A glutamate on a surface loop, met by a serine, a threonine and an arginine of the antibody, was the most distinctive residue of this site on CheW, the purine-binding chemotaxis protein from Caldicoprobacter. All structures and binding effects described here were predicted by computation rather than measured.

The target: MKLPKSSELKQYIVFEIDEEIYAVDVLFVESIERMAQITRVPHSPYEVLGVINLRGDVIPVMSARRVLGYEEIPLTDATRVAIVRHNEYRIGMIVDRVTEILNVPNDKVQWGVEALDGKRKGVISGLINLGDKPVMVMDIPRTLELLLN

The starting antibody Fv: VH: DVQLQESGPSLVKPSQTLSLTCSVTGDSITSGYWSWIRKFPGNRLEYMGYVSKTGRTQYNPSLKSRISITRDTSKNQYYLDLNSVTTEDTATYYCANLPRGYWGQGTLVTVSA VL: DIVLTQSPATLSVTPGNSVSLSCRASQSILIALHWYQQKSHESPRLLIKAASERMSGIPSRFSGSGSGTDFTLSINSVETEDFGMYFCQQAYESPATFGGGTKLEIK

Predicted starting complex, target first:
């Protein structure tokens, strides 16, 4: 029996922010890193904390908590930096923890949820239903466009 | 208006468990991060740990073998248990929501034979 | 653990004069530094968060500055109600830690 094209699997990296579940298309994720020393850069957007040195490359880093409108909490040993890229942009995204990789059929993602809430408006583009809680799909290209423009 | 209030015994014997309650009004304990902090004689403050929005805990490693922070969401209360106390645990204990800057009035607990 | 070193331990000042209180971190904490005031028999009161953000209701004579490892709380024209203990606290990484305090007292 032949599967429909809409059942093709897409990989997402799943992470937590403020104990809520978010997903990013793995194609936007270069690597998952432990926290590195951040050097502050004046006059950057509120969401951008500074830069890190990743194996000789200077990469800006943003707080996903700030992007999504959550209050900050102290970093822990579970904190990770997802290095995301799109076009010429390469930026670290600090998340509370990274939990798993999901393989999801494209037709199982509900797109067009931009009215979800005001703080997450413009950076969440879809939902994946996993039974207990929906997983919010973060739109990396749009997020980078809004922050780094 | 958010208020936090500590309650519990003011005197605890060595080797016993120190147990305190924080009663929270004006906000739900499921909406934030709720901490215990203590102030020793001599004005040294020590962060002890928190309970999160979903009931996860994070403890100061210096205390993690002795500390337990729990909550009862139906009463809007959270609790501190500190096991095997010594006289060095004598301090004023505060409950707090550190990110928001809310603190209880503090309660002095003396550990003495 | 990140150690915060406050200096001086005690600062005597005549009301009307200005003072600066220092907090130094053992490693960079960016701007994740808070300042508290604690008067006798009271709980700590959050004055400044994130190095420089004055909390609602805090008089404008209080200001914070610094980033990285060196932070300053400034009080312009100290008033009699300002005497008491001042603590810094880092919120950069777990566990949160506090400085040893500066006692501001009348000269």
């Amino acid at each position: 029996m032949k599967l429909p094209k809409s059942s093709e699997l897409k990989q997402y990296i799943v992470f937590e922010i403020d104990e809520e579940i978010y997903a990013v298309d793995v194609l936007f994720v270069e690597s998952i890193e432990r926290m590195a020393q951040i050097t502050r850069v004046p006059h950057s957007p509120y969401e951008v904390l500074g830069v890190i040195n990743l194996r000789g490359d200077v990469i800006p880093v943003m707080s996903a908590r700030r992007v999504l409108g959550y209050e900050e909490i102290p970093l822990t040993d579970a904190t990770r930096v997802a290095i995301v890229r799109h076009n010429e942009y390469r930026i670290g995204m600090i998340v509370d923890r990274v939990t798993e990789i999901l393989n999801v059929p494209n037709d199982k993602v509900q797109w067009g949820v931009e009215a979800l809430d005001g703080k997450r408006k413009g950076v969440i583009s879809g939902l994946i239903n996993l039974g207990d809680k929906p997983v919010m799909v973060m739109d990396i290209p749009r997020t980078l466009e809004l922050l780094l423009n | 208006d958010v208020q936090l209030q500590e309650s519990g015994p003011s005197l605890v014997k060595p080797s016993q468990t120190l147990s305190l309650t924080c009663s929270v009004t004006g906000d739900s304990i499921t909406s934030g991060y709720w901490s215990w902090i203590r102030k020793f004689p001599g004005n040294r403050l020590e962060y002890m740990g928190y309970v999160s929005k979903t009931g996860r805990t994070q403890y100061n490693p210096s205390l993690k073998s002795r500390i337990s922070i729990t909550r009862d969401t139906s009463k809007n209360q959270y609790y501190l248990d500190l096991n095997s106390v010594t006289t060095e645990d004598t301090a004023t204990y505060y409950c707090a929501n550190l990110p928001r800057g809310y603190w209880g009035q503090g309660t002095l607990v003396t550990v003495s034979a | 653990d990140i150690v915060l070193t406050q200096s001086p331990a005690t600062l005597s000042v005549t009301p009307g004069n200005s003072v600066s209180l220092s907090c130094r971190a053992s490693q960079s904490i960016l701007i994740a530094l808070h300042w508290y005031q604690q008067k006798s028999h009271e709980s700590p009161r959050l004055l400044i968060k994130a190095a420089s953000e004055r909390m609602s209701g805090i008089p404008s004579r209080f200001s914070g500055s610094g980033s990285g490892t060196d932070f300053t709380l400034s009080i312009n024209s100290v008033e009699t109600e300002d005497f008491g203990m001042y603590f810094c606290q880092q919120a950069y990484e777990s566990p949160a830690t506090f400085g040893g305090g500066t006692k501001l007292e009348i000269k």

Binder residues carry H: for the heavy chain or L: for the light chain, and target residues have no prefix. Numbering is sequential along each chain, not an antibody scheme. At the start, CDR-H2 gathered around that glutamate, Glu19, while CDR-L3 lay along Leu75.

The first round tried H:Arg56Ile. This CDR-H2 arginine formed salt bridges with Glu16 and Glu19, although it also sat near the positive Arg97. With H:Arg56Ile, the binder's predicted hold loosened greatly. The variant had no reliable placement on the target. Losing the salt bridges probably cost much more than removing any repulsion from Arg97 could repay.

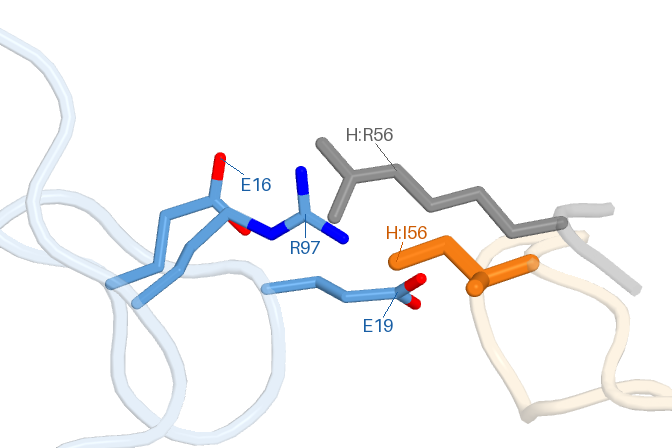
H:Arg56Ile overlaid on the earlier pose, with the old side chain gray, the new one orange, and target residues Glu16, Glu19 and Arg97 blue. Throughout, dashed lines are the polar contacts of just the one model drawn; the discussion ignores those that don't recur across predictions.

Round two brought H:Tyr33Arg in CDR-H1, where the tyrosine hydrogen-bonded to Asp18 and Arg65 and rested against Ile73. Next to the current lead, still the starting design, the variant was predicted to bind far worse. No dependable complex emerged. Arginine might have suited Asp18, but it gave up the ring and presumably brought positive charge close to Arg65.

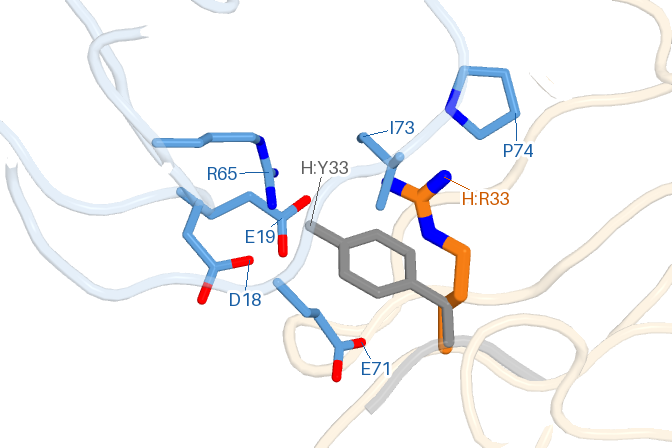
H:Tyr33Arg overlaid on the earlier pose, with Asp18, Arg65 and Ile73.

Round three tested H:Lys53His, replacing a CDR-H2 lysine that lay against Asp18 in a salt bridge. The replacement was predicted to be strongly affinity-reducing, and its binding geometry was uncertain. Histidine is shorter and mostly uncharged at neutral pH, so it probably could not sustain the pairing.

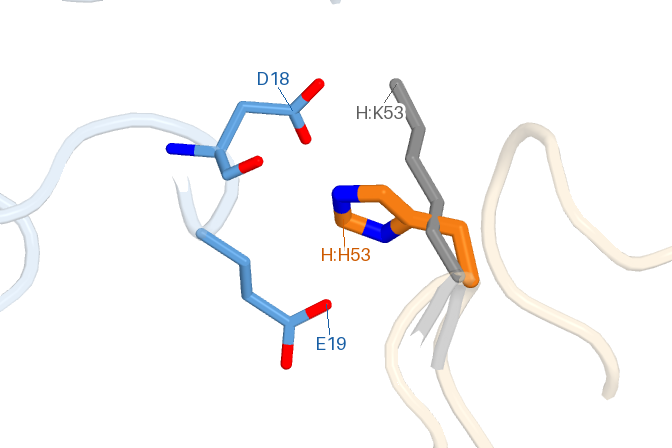
H:Lys53His overlaid on the earlier pose, beside Asp18 and Glu19.

Round four moved to CDR-L3 with L:Ser94Pro. The serine's backbone hydrogen-bonded to the backbone of Leu75. Benchmarked against the current lead, the variant ranked far lower for predicted binding. It could not be docked convincingly. Proline lacks an amide hydrogen and restricts the main chain, and either property could have disrupted that bond.

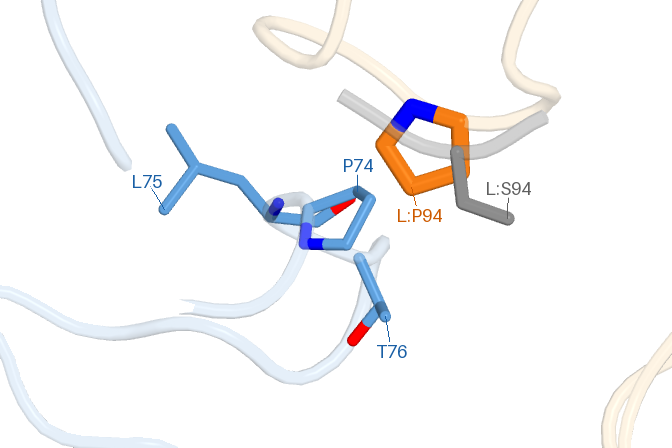
L:Ser94Pro overlaid on the earlier pose, with Pro74, Leu75 and Thr76.

Round five combined L:Ile31Thr + L:Ser94Glu, changing a CDR-L1 isoleucine that leaned on Arg40 and the same serine opposite Leu75. Following these replacements, the binder was expected to bind much less tightly. There was no trustworthy structure to inspect. Reduced packing on Arg40 or an unwelcome negative charge could have been responsible, but this round could not separate them.

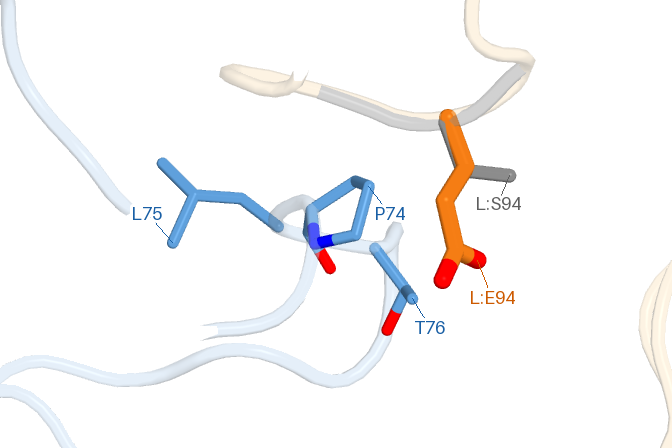
L:Ser94Glu overlaid on the earlier pose, with Pro74, Leu75 and Thr76.

Round six tried L:Glu93Tyr, at a CDR-L3 glutamate that simply rested on Leu75. The computed verdict was a large gain, and the variant became the current lead. The tyrosine covered Leu75 and Thr76 and hydrogen-bonded to the backbone and side chain of Asp77. A ring tipped with a hydroxyl probably suited this partly hydrophobic, partly acidic stretch better than a carboxylate did.

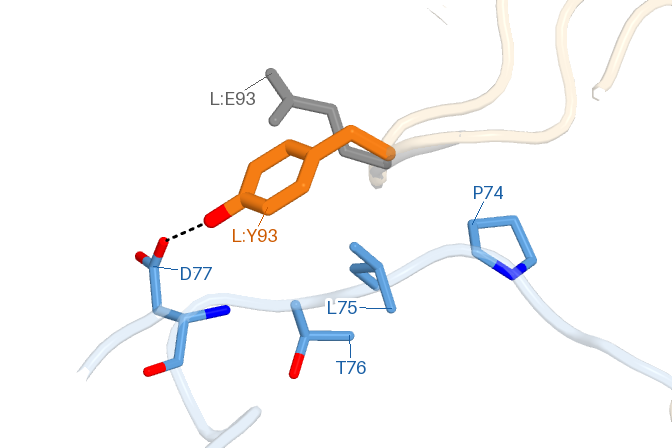
L:Glu93Tyr with Leu75, Thr76 and Asp77.

Round seven introduced H:Tyr33Trp + L:Ile31Met + L:Ala91Gly. The tyrosine linked Asp18, Arg65 and Ile73, the isoleucine met Arg40, and the CDR-L3 alanine grazed Ile73 and Pro74. With these replacements, the modelled hold loosened sharply. Methionine and glycine kept similar contacts, but tryptophan, while still bonded to Asp18, exchanged Arg65 and Ile73 for contact with Glu19. Despite new contacts by H:Lys53 and H:Pro99, L:Tyr93 lost its packing and its bond to the Asp77 side chain. The larger ring may have shifted the whole binder, though its effect was not isolated.

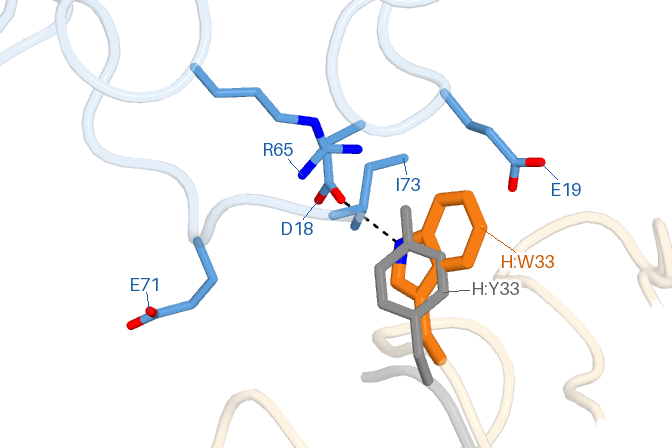
H:Tyr33Trp with Asp18, Glu19, Arg65 and Ile73.

Round eight brought H:Gln58Leu + L:Ile31Thr + L:Ala32Tyr. The CDR-H2 glutamine only brushed Thr76, the isoleucine lay on Arg40, and the CDR-L1 alanine had no lasting contact. Next to the current lead, the variant was predicted to bind better, and all three replacements were carried forward. Leucine settled against Thr76, threonine stayed on Arg40, and tyrosine lay against Glu72 while hydrogen-bonding to it and Arg66. L:Leu30 also reached Leu49. Filling underused positions plausibly helped, but the credit belonged to the set. Since threonine was tolerated here, L:Ser94Glu became the likelier culprit in round five.

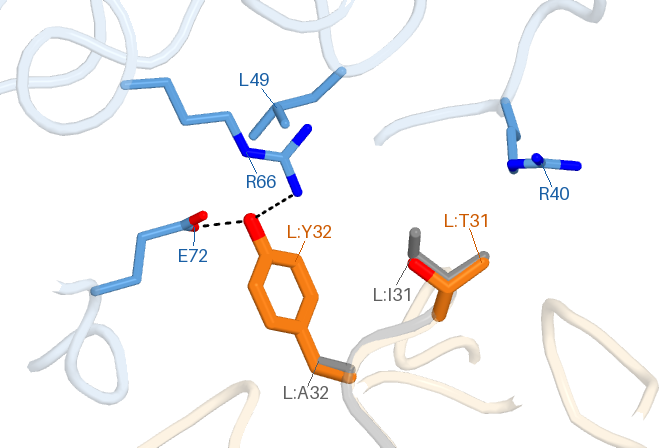
L:Ala32Tyr and L:Ile31Thr with Arg40, Leu49, Arg66 and Glu72.

Round nine paired H:Tyr33Phe + H:Arg100Asn. The tyrosine bonded to Asp18 and Arg65, and the CDR-H3 arginine lay against Glu71 in a salt bridge. The pair was predicted to be affinity-reducing. Phenylalanine kept the Ile73 contact without the hydrogen bonds, and asparagine scarcely reached Glu71. Each replacement removed polar interactions, so either or both could explain the decline.

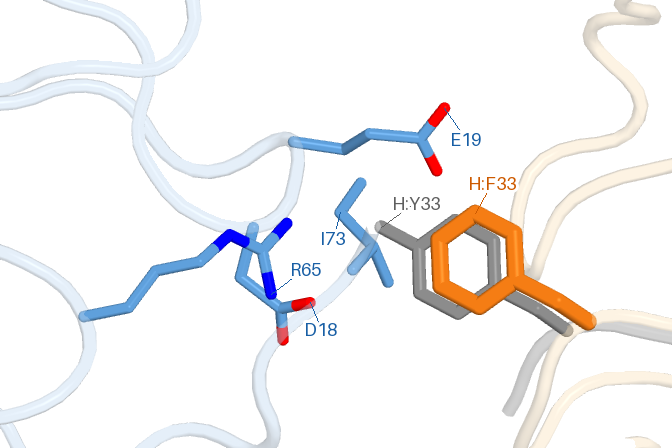
H:Tyr33Phe with Asp18, Arg65 and Ile73.

Round ten tested H:Tyr33Ser + H:Arg56Lys + L:Tyr32Thr. The old residues engaged, respectively, Asp18, Arg65 and Ile73; Glu16 and Glu19; and Arg66 and Glu72. Against the current lead, the variant ranked far lower for modelled binding. Its position on the target was unresolved. Serine and threonine retain a hydroxyl but probably lacked the reach of tyrosine, while lysine keeps the charge without arginine's broad hydrogen-bonding head. Their separate costs remained unknown.

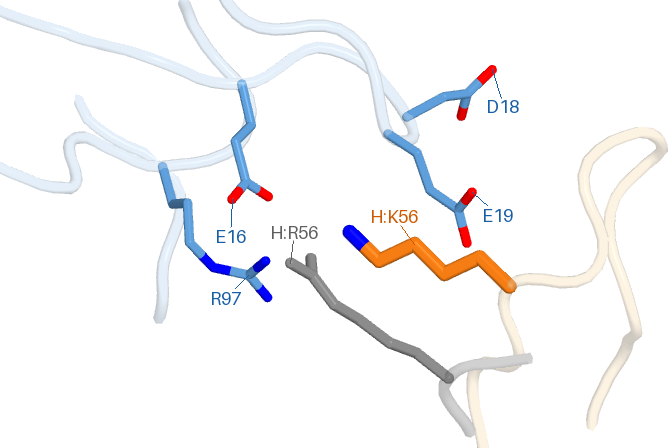
H:Arg56Lys with Glu16, Asp18, Glu19 and Arg97.

Round eleven tried H:Arg56Tyr alone, again replacing the partner of Glu16 and Glu19. Following this change, the binder was expected to bind far less tightly. The ring rested on Glu19, but the salt bridges vanished, as did the backbone hydrogen bonds from H:Lys53 and H:Thr54 to Glu19. Together with the isoleucine result, this suggested that bulk could not substitute for charge here.

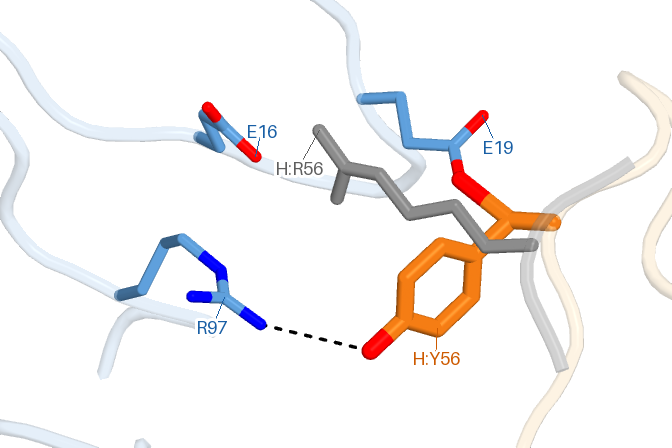
H:Arg56Tyr with Glu16, Glu19 and Arg97.

Round twelve made the replacement L:Ser94Phe, at the backbone link to Leu75. The computed verdict was roughly neutral, so serine stayed. Phenylalanine preserved the link and added no contact, while L:Leu30 slipped off Leu49. A main-chain interaction could apparently accommodate a much larger side chain.

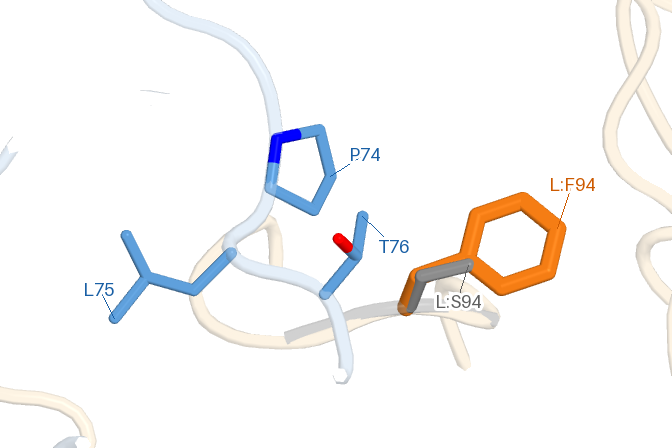
L:Ser94Phe with Pro74, Leu75 and Thr76.

Round thirteen tested L:Ser94Arg at the same serine opposite Leu75. The predicted hold was essentially unchanged, and the current lead stood. The backbone bond survived, and arginine touched Thr76 while H:Leu58 lost its contact there, perhaps an even trade. This tolerance suggested that any trouble with glutamate had come from its negative charge rather than its size, although it had been tried in an earlier design.

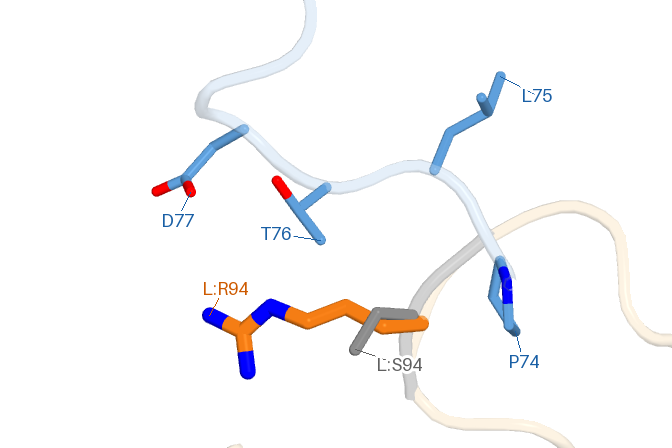
L:Ser94Arg with Leu75, Thr76 and Asp77.

Round fourteen combined H:Gly101Asn + L:Ala91Ser. The CDR-H3 glycine had no persistent target contact, and the alanine only skimmed Ile73 and Pro74. Next to the current lead, the variant was predicted to bind better and took its place. Neither new residue added a contact, and H:Arg100 lost its packing against Glu71 while keeping the salt bridge. The contacts did not explain the improvement; an effect on loop shape was one possibility.

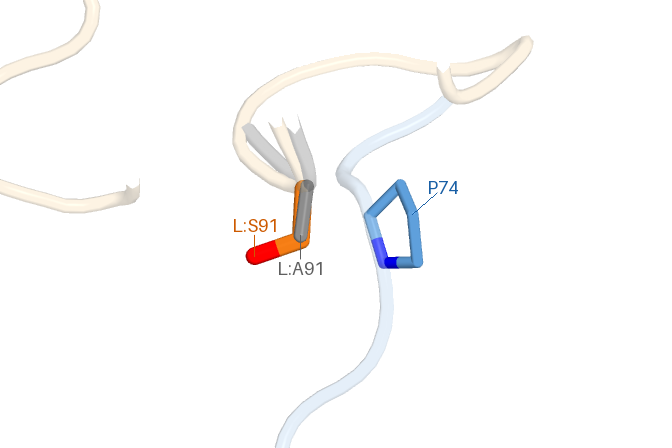
L:Ala91Ser beside Pro74.

Round fifteen tried H:Pro99Leu, at a CDR-H3 proline resting on Glu71. The replacement was predicted to be about affinity-neutral and was not kept. Leucine reached Glu72 as well, and H:Lys53 gained a salt bridge to Glu20, but H:Lys53 and H:Thr54 lost their backbone bonds to Glu19. The gains and losses may have cancelled.

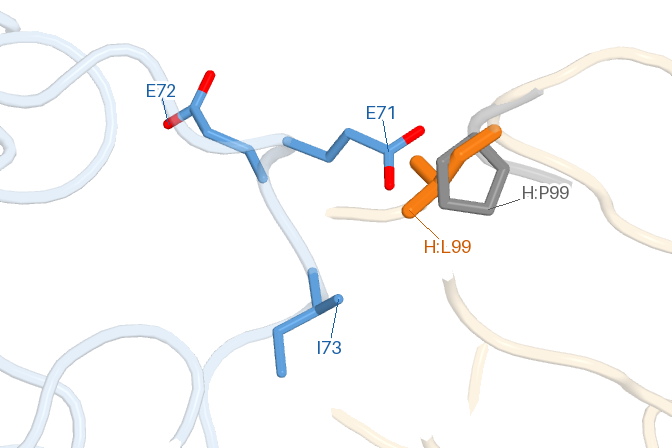
H:Pro99Leu with Glu71, Glu72 and Ile73.

Round sixteen brought H:Tyr33Trp + H:Tyr50Ile + L:Leu30Phe. H:Tyr33 contacted Asp18, Arg65 and Ile73, H:Tyr50 in CDR-H2 lightly touched Ile73, and the CDR-L1 leucine sat against Ile38. Benchmarked against the current lead, the variant ranked far lower for predicted binding. No credible arrangement was found. Tryptophan at this position had now appeared in two heavy losses, hinting at a poor fit, though always alongside other replacements.

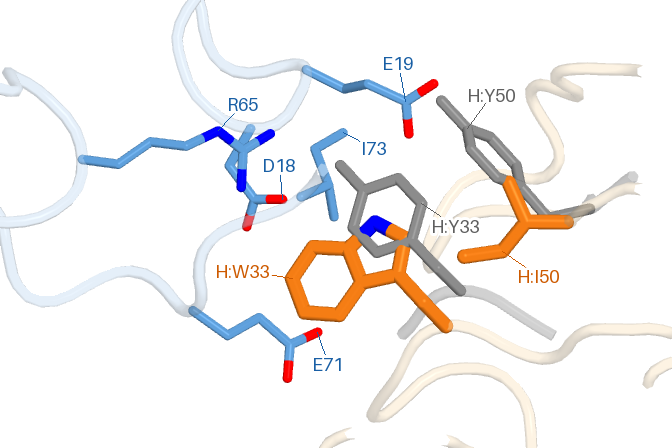
H:Tyr33Trp and H:Tyr50Ile overlaid on the earlier pose, with Asp18, Arg65 and Ile73.

The best design was therefore the lead from round fourteen, carrying H:Gln58Leu + H:Gly101Asn + L:Ile31Thr + L:Ala32Tyr + L:Ala91Ser + L:Glu93Tyr. It was predicted to bind far better than the start, with a confidently modelled interface.

Its sequence: VH: DVQLQESGPSLVKPSQTLSLTCSVTGDSITSGYWSWIRKFPGNRLEYMGYVSKTGRTLYNPSLKSRISITRDTSKNQYYLDLNSVTTEDTATYYCANLPRNYWGQGTLVTVSA VL: DIVLTQSPATLSVTPGNSVSLSCRASQSILTYLHWYQQKSHESPRLLIKAASERMSGIPSRFSGSGSGTDFTLSINSVETEDFGMYFCQQSYYSPATFGGGTKLEIK

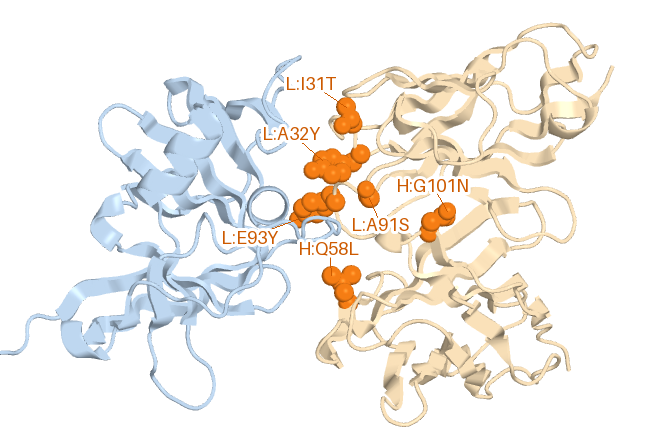
The whole final complex, with the target pale blue, the binder pale orange, and side chains that differ from the start as orange spheres.

For this target, the predictions favored positive side chains facing the acidic patch: arginine at H:56 for Glu16 and Glu19, and lysine at H:53 for Asp18, supported by hydrogen bonds from H:Ser52 and H:Thr54 to Glu19. They also favored tyrosines where packing and hydrogen bonding were available together. The clearest gain was at L:93, along Leu75, Thr76 and Asp77. Every variant that replaced H:Tyr33 fared worse, while the support for L:Tyr32 on Arg66 and Glu72, H:Leu58 near Thr76 and H:Arg100 on Glu71 came only from combined replacements, as did that for H:Asn101 and L:Ser91. Position L:94 appeared mainly to need a backbone free to pair with Leu75, and accepted serine, phenylalanine or arginine.

The predictions argued against removing the CDR-H2 charges, exchanging the hydrogen-bonding tyrosines for other side chains, and placing proline, or probably glutamate, at L:94.